Designing a nanobody against a LuxR family regulator

Consider one glutamate, in a loop of our target, a LuxR family two-component transcriptional regulator from Alphaproteobacteria. Our starting nanobody meets it with two arginines, one at its charged side chain and one at its backbone. All structures and binding effects here are computed, so take them as plausible estimates rather than measurements.

The target: MTTGTTQKSRILIADDHLLVREVVASYLATQRGAVVSGADTLTDALALIAKDGPFDLVMLDLAMPGMNGLGGLSQALAANAPRPVVLFSGQATRAVVFEALELGAAGFIPKNLSARSLLNAVKFVLSGEVFLPSNYFASHTTPVAAGPAGKALSAREVQVLRGVRNGLMNKEIARQLDLSEATVKMYVRAICSKLEVKNRTQAAILAAEVLPDQD

The starting nanobody: QVQLVESGGGSAQPGGSLRLSCAVSGSISRIYQLGWFRQAPGKQRELVARILKYVGEINYADSVKGRFTISRDNGWNTVYLQSNSLKPEDSAVYYCNVRTIYGNVVRVDNYWGQGTQVTVSS

Predicted starting complex, target first:
Amino acid sequence: MTTGTTQKSRILIADDHLLVREVVASYLATQRGAVVSGADTLTDALALIAKDGPFDLVMLDLAMPGMNGLGGLSQALAANAPRPVVLFSGQATRAVVFEALELGAAGFIPKNLSARSLLNAVKFVLSGEVFLPSNYFASHTTPVAAGPAGKALSAREVQVLRGVRNGLMNKEIARQLDLSEATVKMYVRAICSKLEVKNRTQAAILAAEVLPDQD
Amino acid sequence: QVQLVESGGGSAQPGGSLRLSCAVSGSISRIYQLGWFRQAPGKQRELVARILKYVGEINYADSVKGRFTISRDNGWNTVYLQSNSLKPEDSAVYYCNVRTIYGNVVRVDNYWGQGTQVTVSS
Repeated sequence: MTTGTTQKSRILIADDHLLVREVVASYLATQRGAVVSGADTLTDALALIAKDGPFDLVMLDLAMPGMNGLGGLSQALAANAPRPVVLFSGQATRAVVFEALELGAAGFIPKNLSARSLLNAVKFVLSGEVFLPSNYFASHTTPVAAGPAGKALSAREVQVLRGVRNGLMNKEIARQLDLSEATVKMYVRAICSKLEVKNRTQAAILAAEVLPDQD
Repeated sequence: QVQLVESGGGSAQPGGSLRLSCAVSGSISRIYQLGWFRQAPGKQRELVARILKYVGEINYADSVKGRFTISRDNGWNTVYLQSNSLKPEDSAVYYCNVRTIYGNVVRVDNYWGQGTQVTVSS
């Protein structure tokens, strides 16, 4: 049991737009009592995570120097694991956002949200939820996979799958990974989609055959 | 690496039968799905039948249930599709598919054969 009722959320904002970063940081500090760190390149963000992290949330701009598309997201996710990383961008295509979710991002926060909506999105992700604007919930049409290119489960998806293999309930997995139960359900669905199995039970059976036992 | 070689395609009359075979070679221990897909001209590739190895489930497309049977040998080196009561709408290129899973990172890979043509006269 921790007495974390007095602990402030530690948030990193990695964005090369100084004014946006400073305004959002000031707002989060005053409205949520958060301790906010800033970085203006991926290299500096990763250094801060290594030195002072993991942070309770990393807000990561796609257009920042060093990102190289979603390659930078993968690095930040690995560095801040098991704590969430969310995209923080002016715009992102639906394809990019869903690829980011498959990599393990905790969602996408558009930079054009009102201050109140931004605060609510951050609160939502800090509670362990995955945040997406409503226009990204549109139906997904997944083409049949063709060719040899495969997909790895993200580090977060592997962690969730281990919990599923071990028979943990979604609430227990959520507690161990500092996620909401709803977020774990979304990861289970993504795992089932990538493995092309129809449900959690089939995912658990497959995981028992392929994952090493880790305790 | 997994390699797939299909055989057994060809022409049939309506109501006829064909037996498709797919020879599977390479790293068999990581296979979790073996299946058949098909693609007619101008259409998307669709699942016909699959076996989920560890789950023990077999799934068929609704359009082939009761007419097609998927099976495999004991060593998982060959997967078969017995295609009975053939219809002109079954005409397509049939592709063998294998999915593998690699445990360290939980990587899923798809392997496809070259395809074998099935033509059912109208």

Numbering runs sequentially along each chain, making that glutamate Glu196. Nearby, the binder's CDR1 and CDR2 loops reach target Leu195, Gln202 and Leu206, while CDR3 pairs with the backbone of target Lys151 and Leu153. Each round mutates the best design so far, the current lead.

Round 1. We mutate Arg30 to Asn in CDR1, Leu52 to Glu in CDR2 and Asn104 to His in CDR3. Predicted affinity rises, and this becomes the current lead. Position 104, previously without a stable partner, now rests against target Pro212, while 30 and 52 make little or no contact. Hydrogen bonds also rearrange elsewhere, so the credit is uncertain.

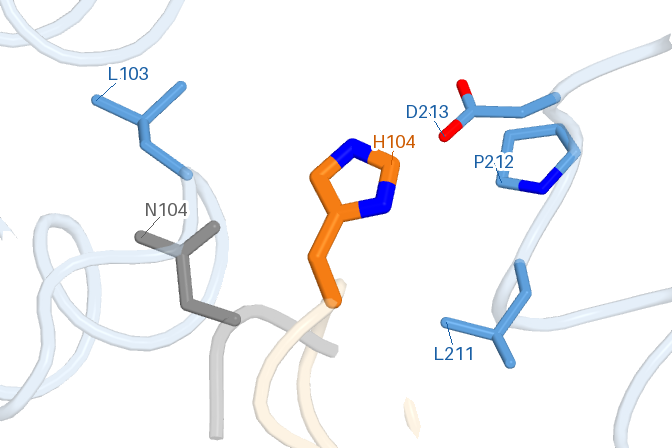
Asn104 to His near target Pro212, with the old binder overlaid on the new pose, the old side chain gray, the new orange and the target blue. The close-ups each come from a single predicted structure, whose polar contacts are dashed; the text follows the consensus of the predictions, so the two can differ.

Round 2. Val106 to Trp and Asp109 to Trp, both in CDR3, give a predicted gain, and we keep them. Valine touches target Leu153, Val158 and Leu161; in a shifted pose, Trp106 also reaches Leu195, Leu206, Ala207, Val210 and Leu211. Where Asp109 only grazes the target, Trp109 lies against its Leu101, Glu102 and Ala146 through Pro148. Both large rings plausibly help by burying nonpolar surface.

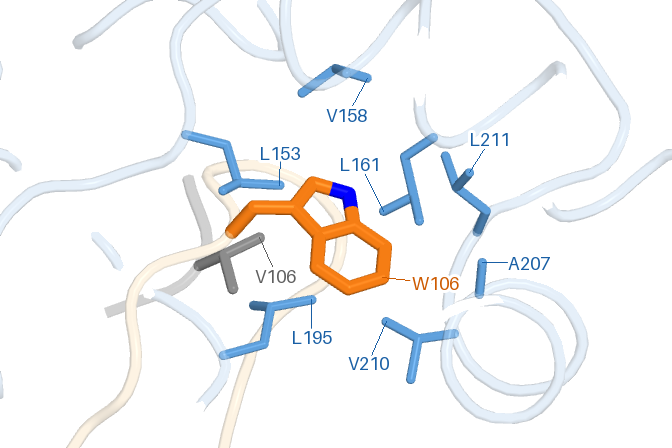
Val106 to Trp among target Leu153, Val158, Leu161, Leu195 and Val210.

Round 3. In CDR3 we try Arg107 to Ser, Val108 to Pro and Trp109 to Arg. Predicted affinity falls sharply. Serine gives up arginine's contacts with target Gly128, Val130 and Pro148, and Arg109 leaves target Ala146 through Pro148. Proline, which lacks a backbone NH, pairs with target Gly150 instead of Ala149. Any of these could contribute.

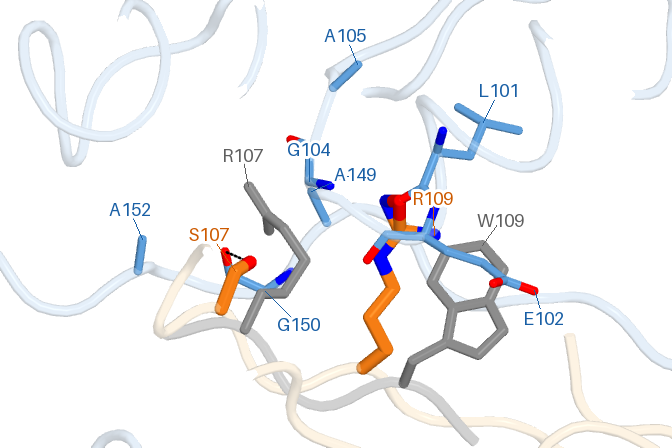
Trp109 to Arg and Arg107 to Ser near target Leu101, Glu102 and Ala152.

Round 4. Tyr32 to His in CDR1 with Val55 to Ile in CDR2 is predicted to weaken binding. Histidine preserves tyrosine's hydrogen bond to the target's Leu195 backbone and its contact with Leu206. Isoleucine stays on target Gln202 but trades Ile205 for Val197. These small differences don't explain the loss.

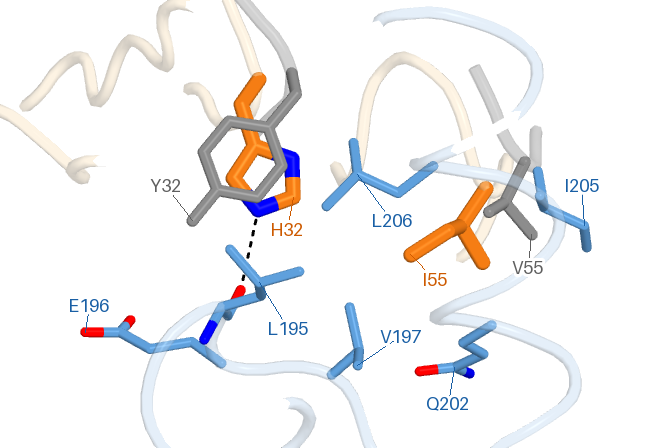
Tyr32 to His and Val55 to Ile beside target Leu195, Gln202 and Leu206.

Round 5. Tyr54 to Gly in CDR2 joins Tyr102 to Ile, Arg107 to Ala and Asn110 to Asp in CDR3. The predicted loss is large, and no reliable complex emerges. In the current lead, Tyr54 covers target Leu206 and Glu209, and Arg107 spans target Val130, Pro148 and Ala152. Truncating both may remove too much support.

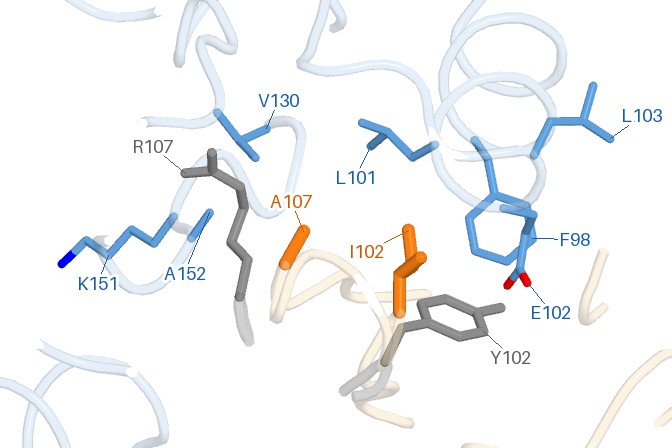
Arg107 to Ala and Tyr102 to Ile with target Glu102, Val130 and Ala152.

Round 6. Arg107 to Tyr, Val108 to Leu and Asn110 to Ile are together predicted to diminish binding. Tyrosine reaches target Leu132 and Phe137 but drops arginine's hydrogen bond to Gly128. The pose shifts, and the target backbone partners of binder 108 and 110 slide from Ala149 and Gly147 to Lys151 and Ala149, perhaps a poorer alignment.

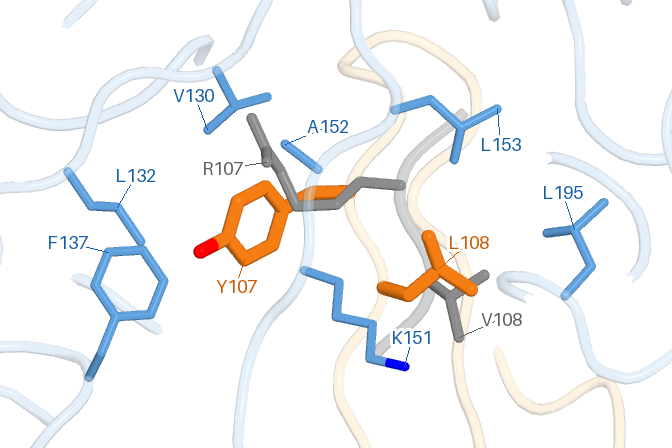
Arg107 to Tyr and Val108 to Leu near target Val130, Phe137 and Lys151.

Round 7. Next come Tyr32 to Arg and, in CDR3, Arg99 to Asn and His104 to Lys. They are predicted to be very damaging, and the binder cannot be placed with confidence. Neutral asparagine cannot replace Arg99's salt bridge to target Glu196, a possible cause, though contacts with target Leu195, Leu206, Leu77 and Ala78 are also at stake.

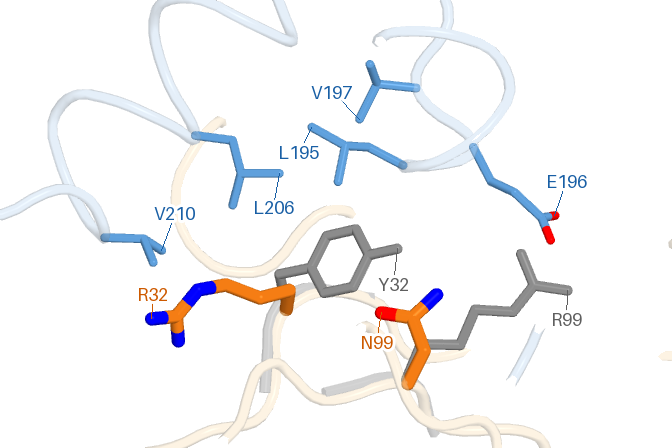
Tyr32 to Arg and Arg99 to Asn, overlaid on the earlier pose, near target Leu195 and Glu196.

Round 8. With Tyr54 to Phe and, in CDR3, Tyr111 to Asn, predicted affinity falls. Phenylalanine still covers target Leu206 and Glu209. The short Asn111, however, loses tyrosine's hydrogen bond and packing with target Glu102, making it the likelier cause.

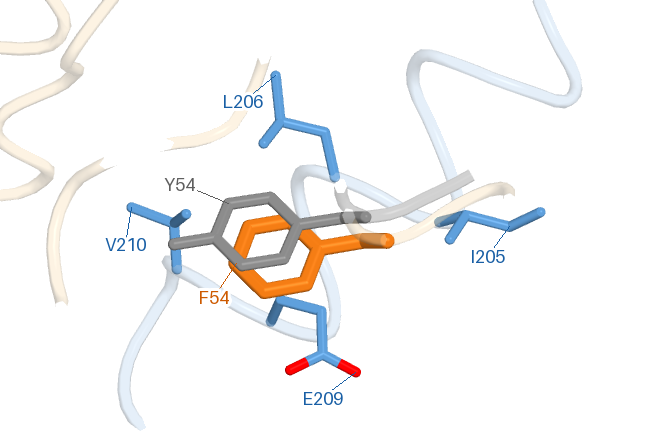
Tyr54 to Phe beside target Leu206 and Glu209.

Round 9. His104 to Val and Trp109 to Met bring a predicted loss. Valine lets go of target Leu77 and Ala78, where histidine now sits. Of tryptophan's target partners, methionine retains only Leu101 and Pro148, suggesting that a flexible chain covers this patch less well than a broad ring.

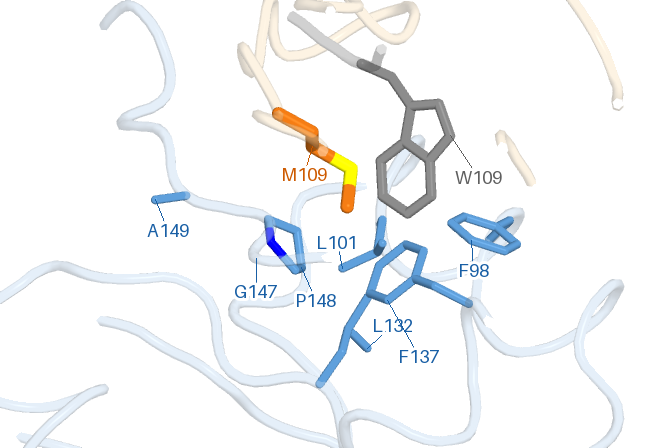
Trp109 to Met near target Phe98, Leu101 and Pro148.

Round 10. Within CDR3 we combine Ile101 to Leu, Tyr102 to Trp, Val108 to Ile and Tyr111 to Leu. This is predicted to weaken binding. Both tyrosines lean on target Glu102, whereas Trp102 merely brushes it and Leu111 leaves it. The pose also moves, with binder 108 again pairing with target Lys151 instead of Ala149. Either disruption could matter.

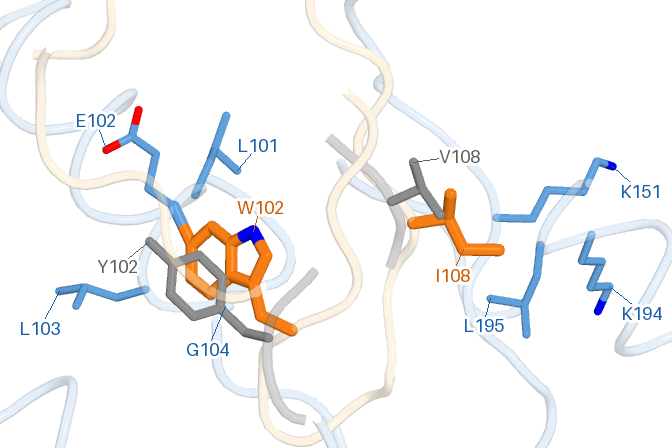
Val108 to Ile and Tyr102 to Trp with target Glu102, Lys151 and Leu195.

Round 11. Glu52 to Leu, a reversion, accompanies Tyr102 to Asn, Val108 to Leu and Asn110 to Asp. The set is predicted to boost binding and becomes the current lead. Asn102 exchanges packing on target Glu102 for a hydrogen bond to the Leu103 backbone. The longer Leu108 adds target Glu196, while backbone pairing with target Ala149 and Gly147 holds. Leu52 has no lasting contact. Extra reach without slippage may be what helps.

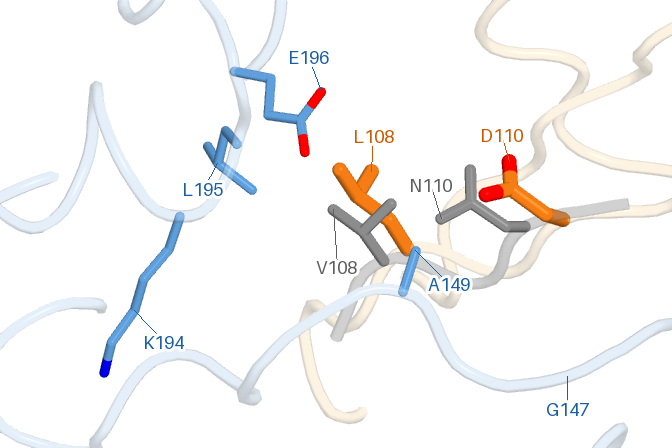
Val108 to Leu and Asn110 to Asp by target Gly147, Ala149 and Glu196.

Round 12. Tyr54 to Val and Asp110 to Phe produce a large predicted loss, with no trustworthy pose to inspect. Valine may be too short to replace tyrosine over target Leu206, Glu209 and Val210, or phenylalanine may disturb the pairing with target Gly147.

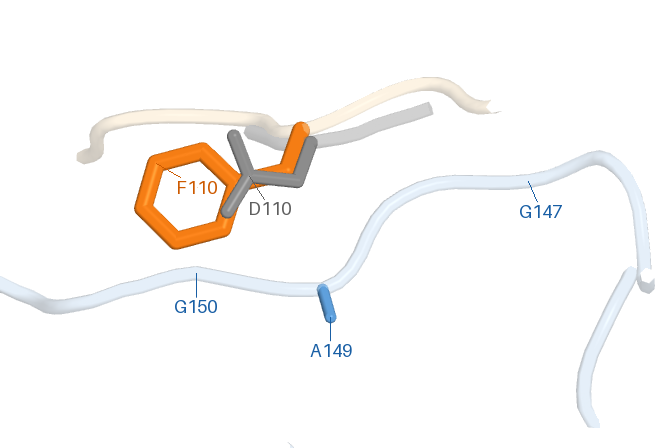
Asp110 to Phe near target Gly147, Ala149 and Gly150.

Round 13. We mutate Trp106 to Arg and Arg107 to Met, and predicted affinity falls. Arg106 hydrogen bonds to the target backbone but packs against only Leu153 and Val158, and a charge presumably suits this greasy pocket poorly. Methionine cannot reproduce Arg107's hydrogen bonds, now to the backbone of target Leu101 and Ala105.

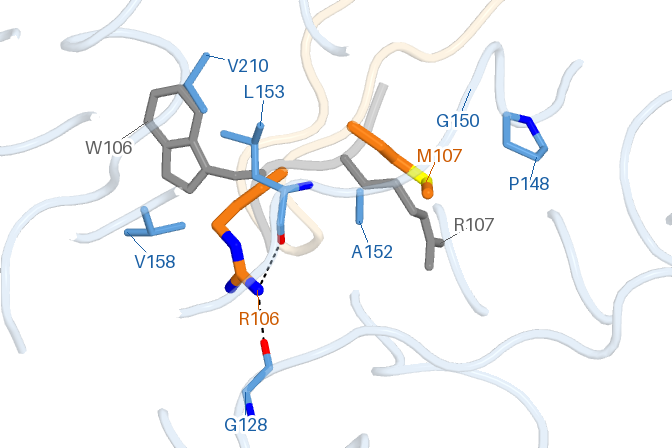
Trp106 to Arg and Arg107 to Met among target Pro148, Leu153 and Val158.

Round 14. Tyr32 to Arg with Arg107 to Tyr is predicted to diminish binding greatly. Arg32 loses hold of target Leu195 and Leu206. Tyr107 keeps the hydrogen bond to target Leu101 but not Ala105, and binder Asn102 and His104 lose contacts too. The damage seems spread across both loops.

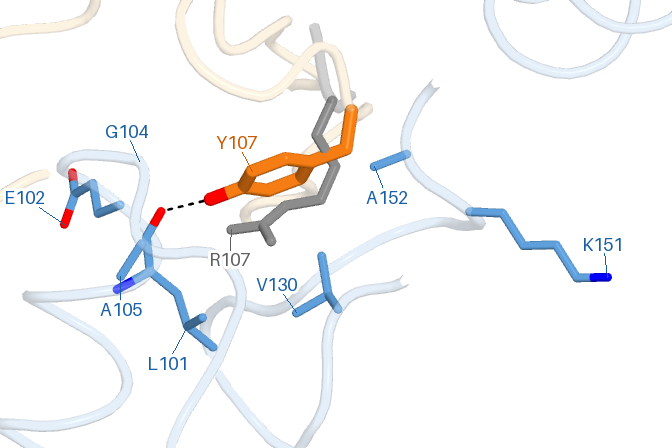
Arg107 to Tyr near target Leu101, Ala105 and Val130.

Round 15. Pairing Ile101 to Leu with Arg107 to Tyr gives a predicted loss. Leucine settles on target Leu153 and Val210, where isoleucine makes only glancing contacts. But the pose shifts, and tyrosine forms neither of arginine's hydrogen bonds, which may outweigh the added packing.

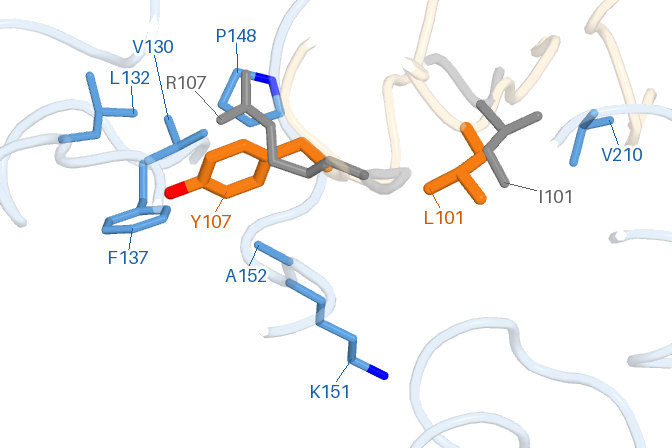
Arg107 to Tyr and Ile101 to Leu with target Val130, Phe137 and Val210.

Round 16. Tyr32 to His and, in CDR3, Gly103 to His are predicted to strengthen binding, and we keep both. His32 preserves tyrosine's contacts, and His103 only skims target Val210 and Leu211. Elsewhere, binder Asn30 gains target Val210, Ile101 gains target Leu206, and Val105 pairs with the target's Leu153 backbone, though some other contacts lapse. The benefit may be indirect, and since His32 also appears in round 4's loss, we cannot credit it alone.

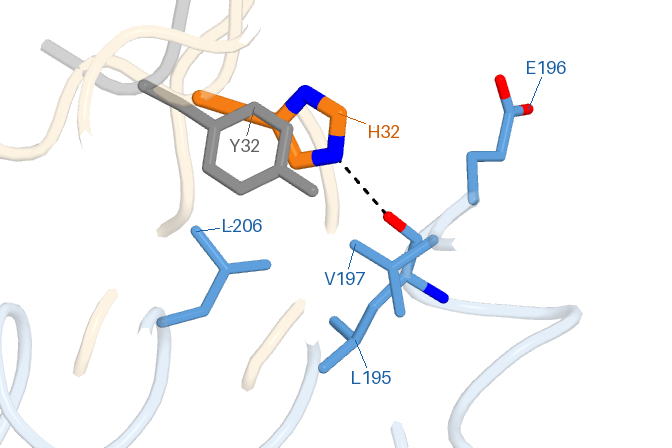
Tyr32 to His beside target Leu195 and Leu206.

That design is our overall best. Built from rounds 1, 2, 11 and 16, it has a confidently modelled interface and a large predicted gain over the start.

Its sequence: QVQLVESGGGSAQPGGSLRLSCAVSGSISNIHQLGWFRQAPGKQRELVARILKYVGEINYADSVKGRFTISRDNGWNTVYLQSNSLKPEDSAVYYCNVRTINHHVWRLWDYWGQGTQVTVSS

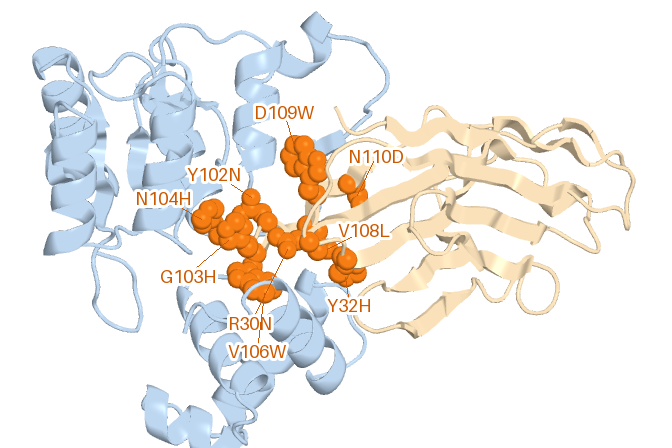
The final complex, with the target pale blue, the binder pale orange and side chains that differ from the start as orange spheres.

So what does this target want? Mutations always come in groups here, so each preference is an inference. The predictions favor a CDR3 with large aromatic anchors: Trp106 in the pocket around target Leu153, Val158 and Leu161, and Trp109 between target Leu101 and Pro148. They favor a long, hydrogen-bonding Arg107, backbone pairing from Leu108 and Asp110 to target Ala149 and Gly147, and Tyr111 against target Glu102.

Around that core, they favor histidine or tyrosine at binder 32, an aromatic ring at 54, and salt bridges from binder Glu57 and Arg99 to target Lys198 and Glu196. They disfavor arginine at binder 32, 106 or 109, replacing Arg107, shrinking 54 or 111, and combinations that slide CDR3 along the target's loop.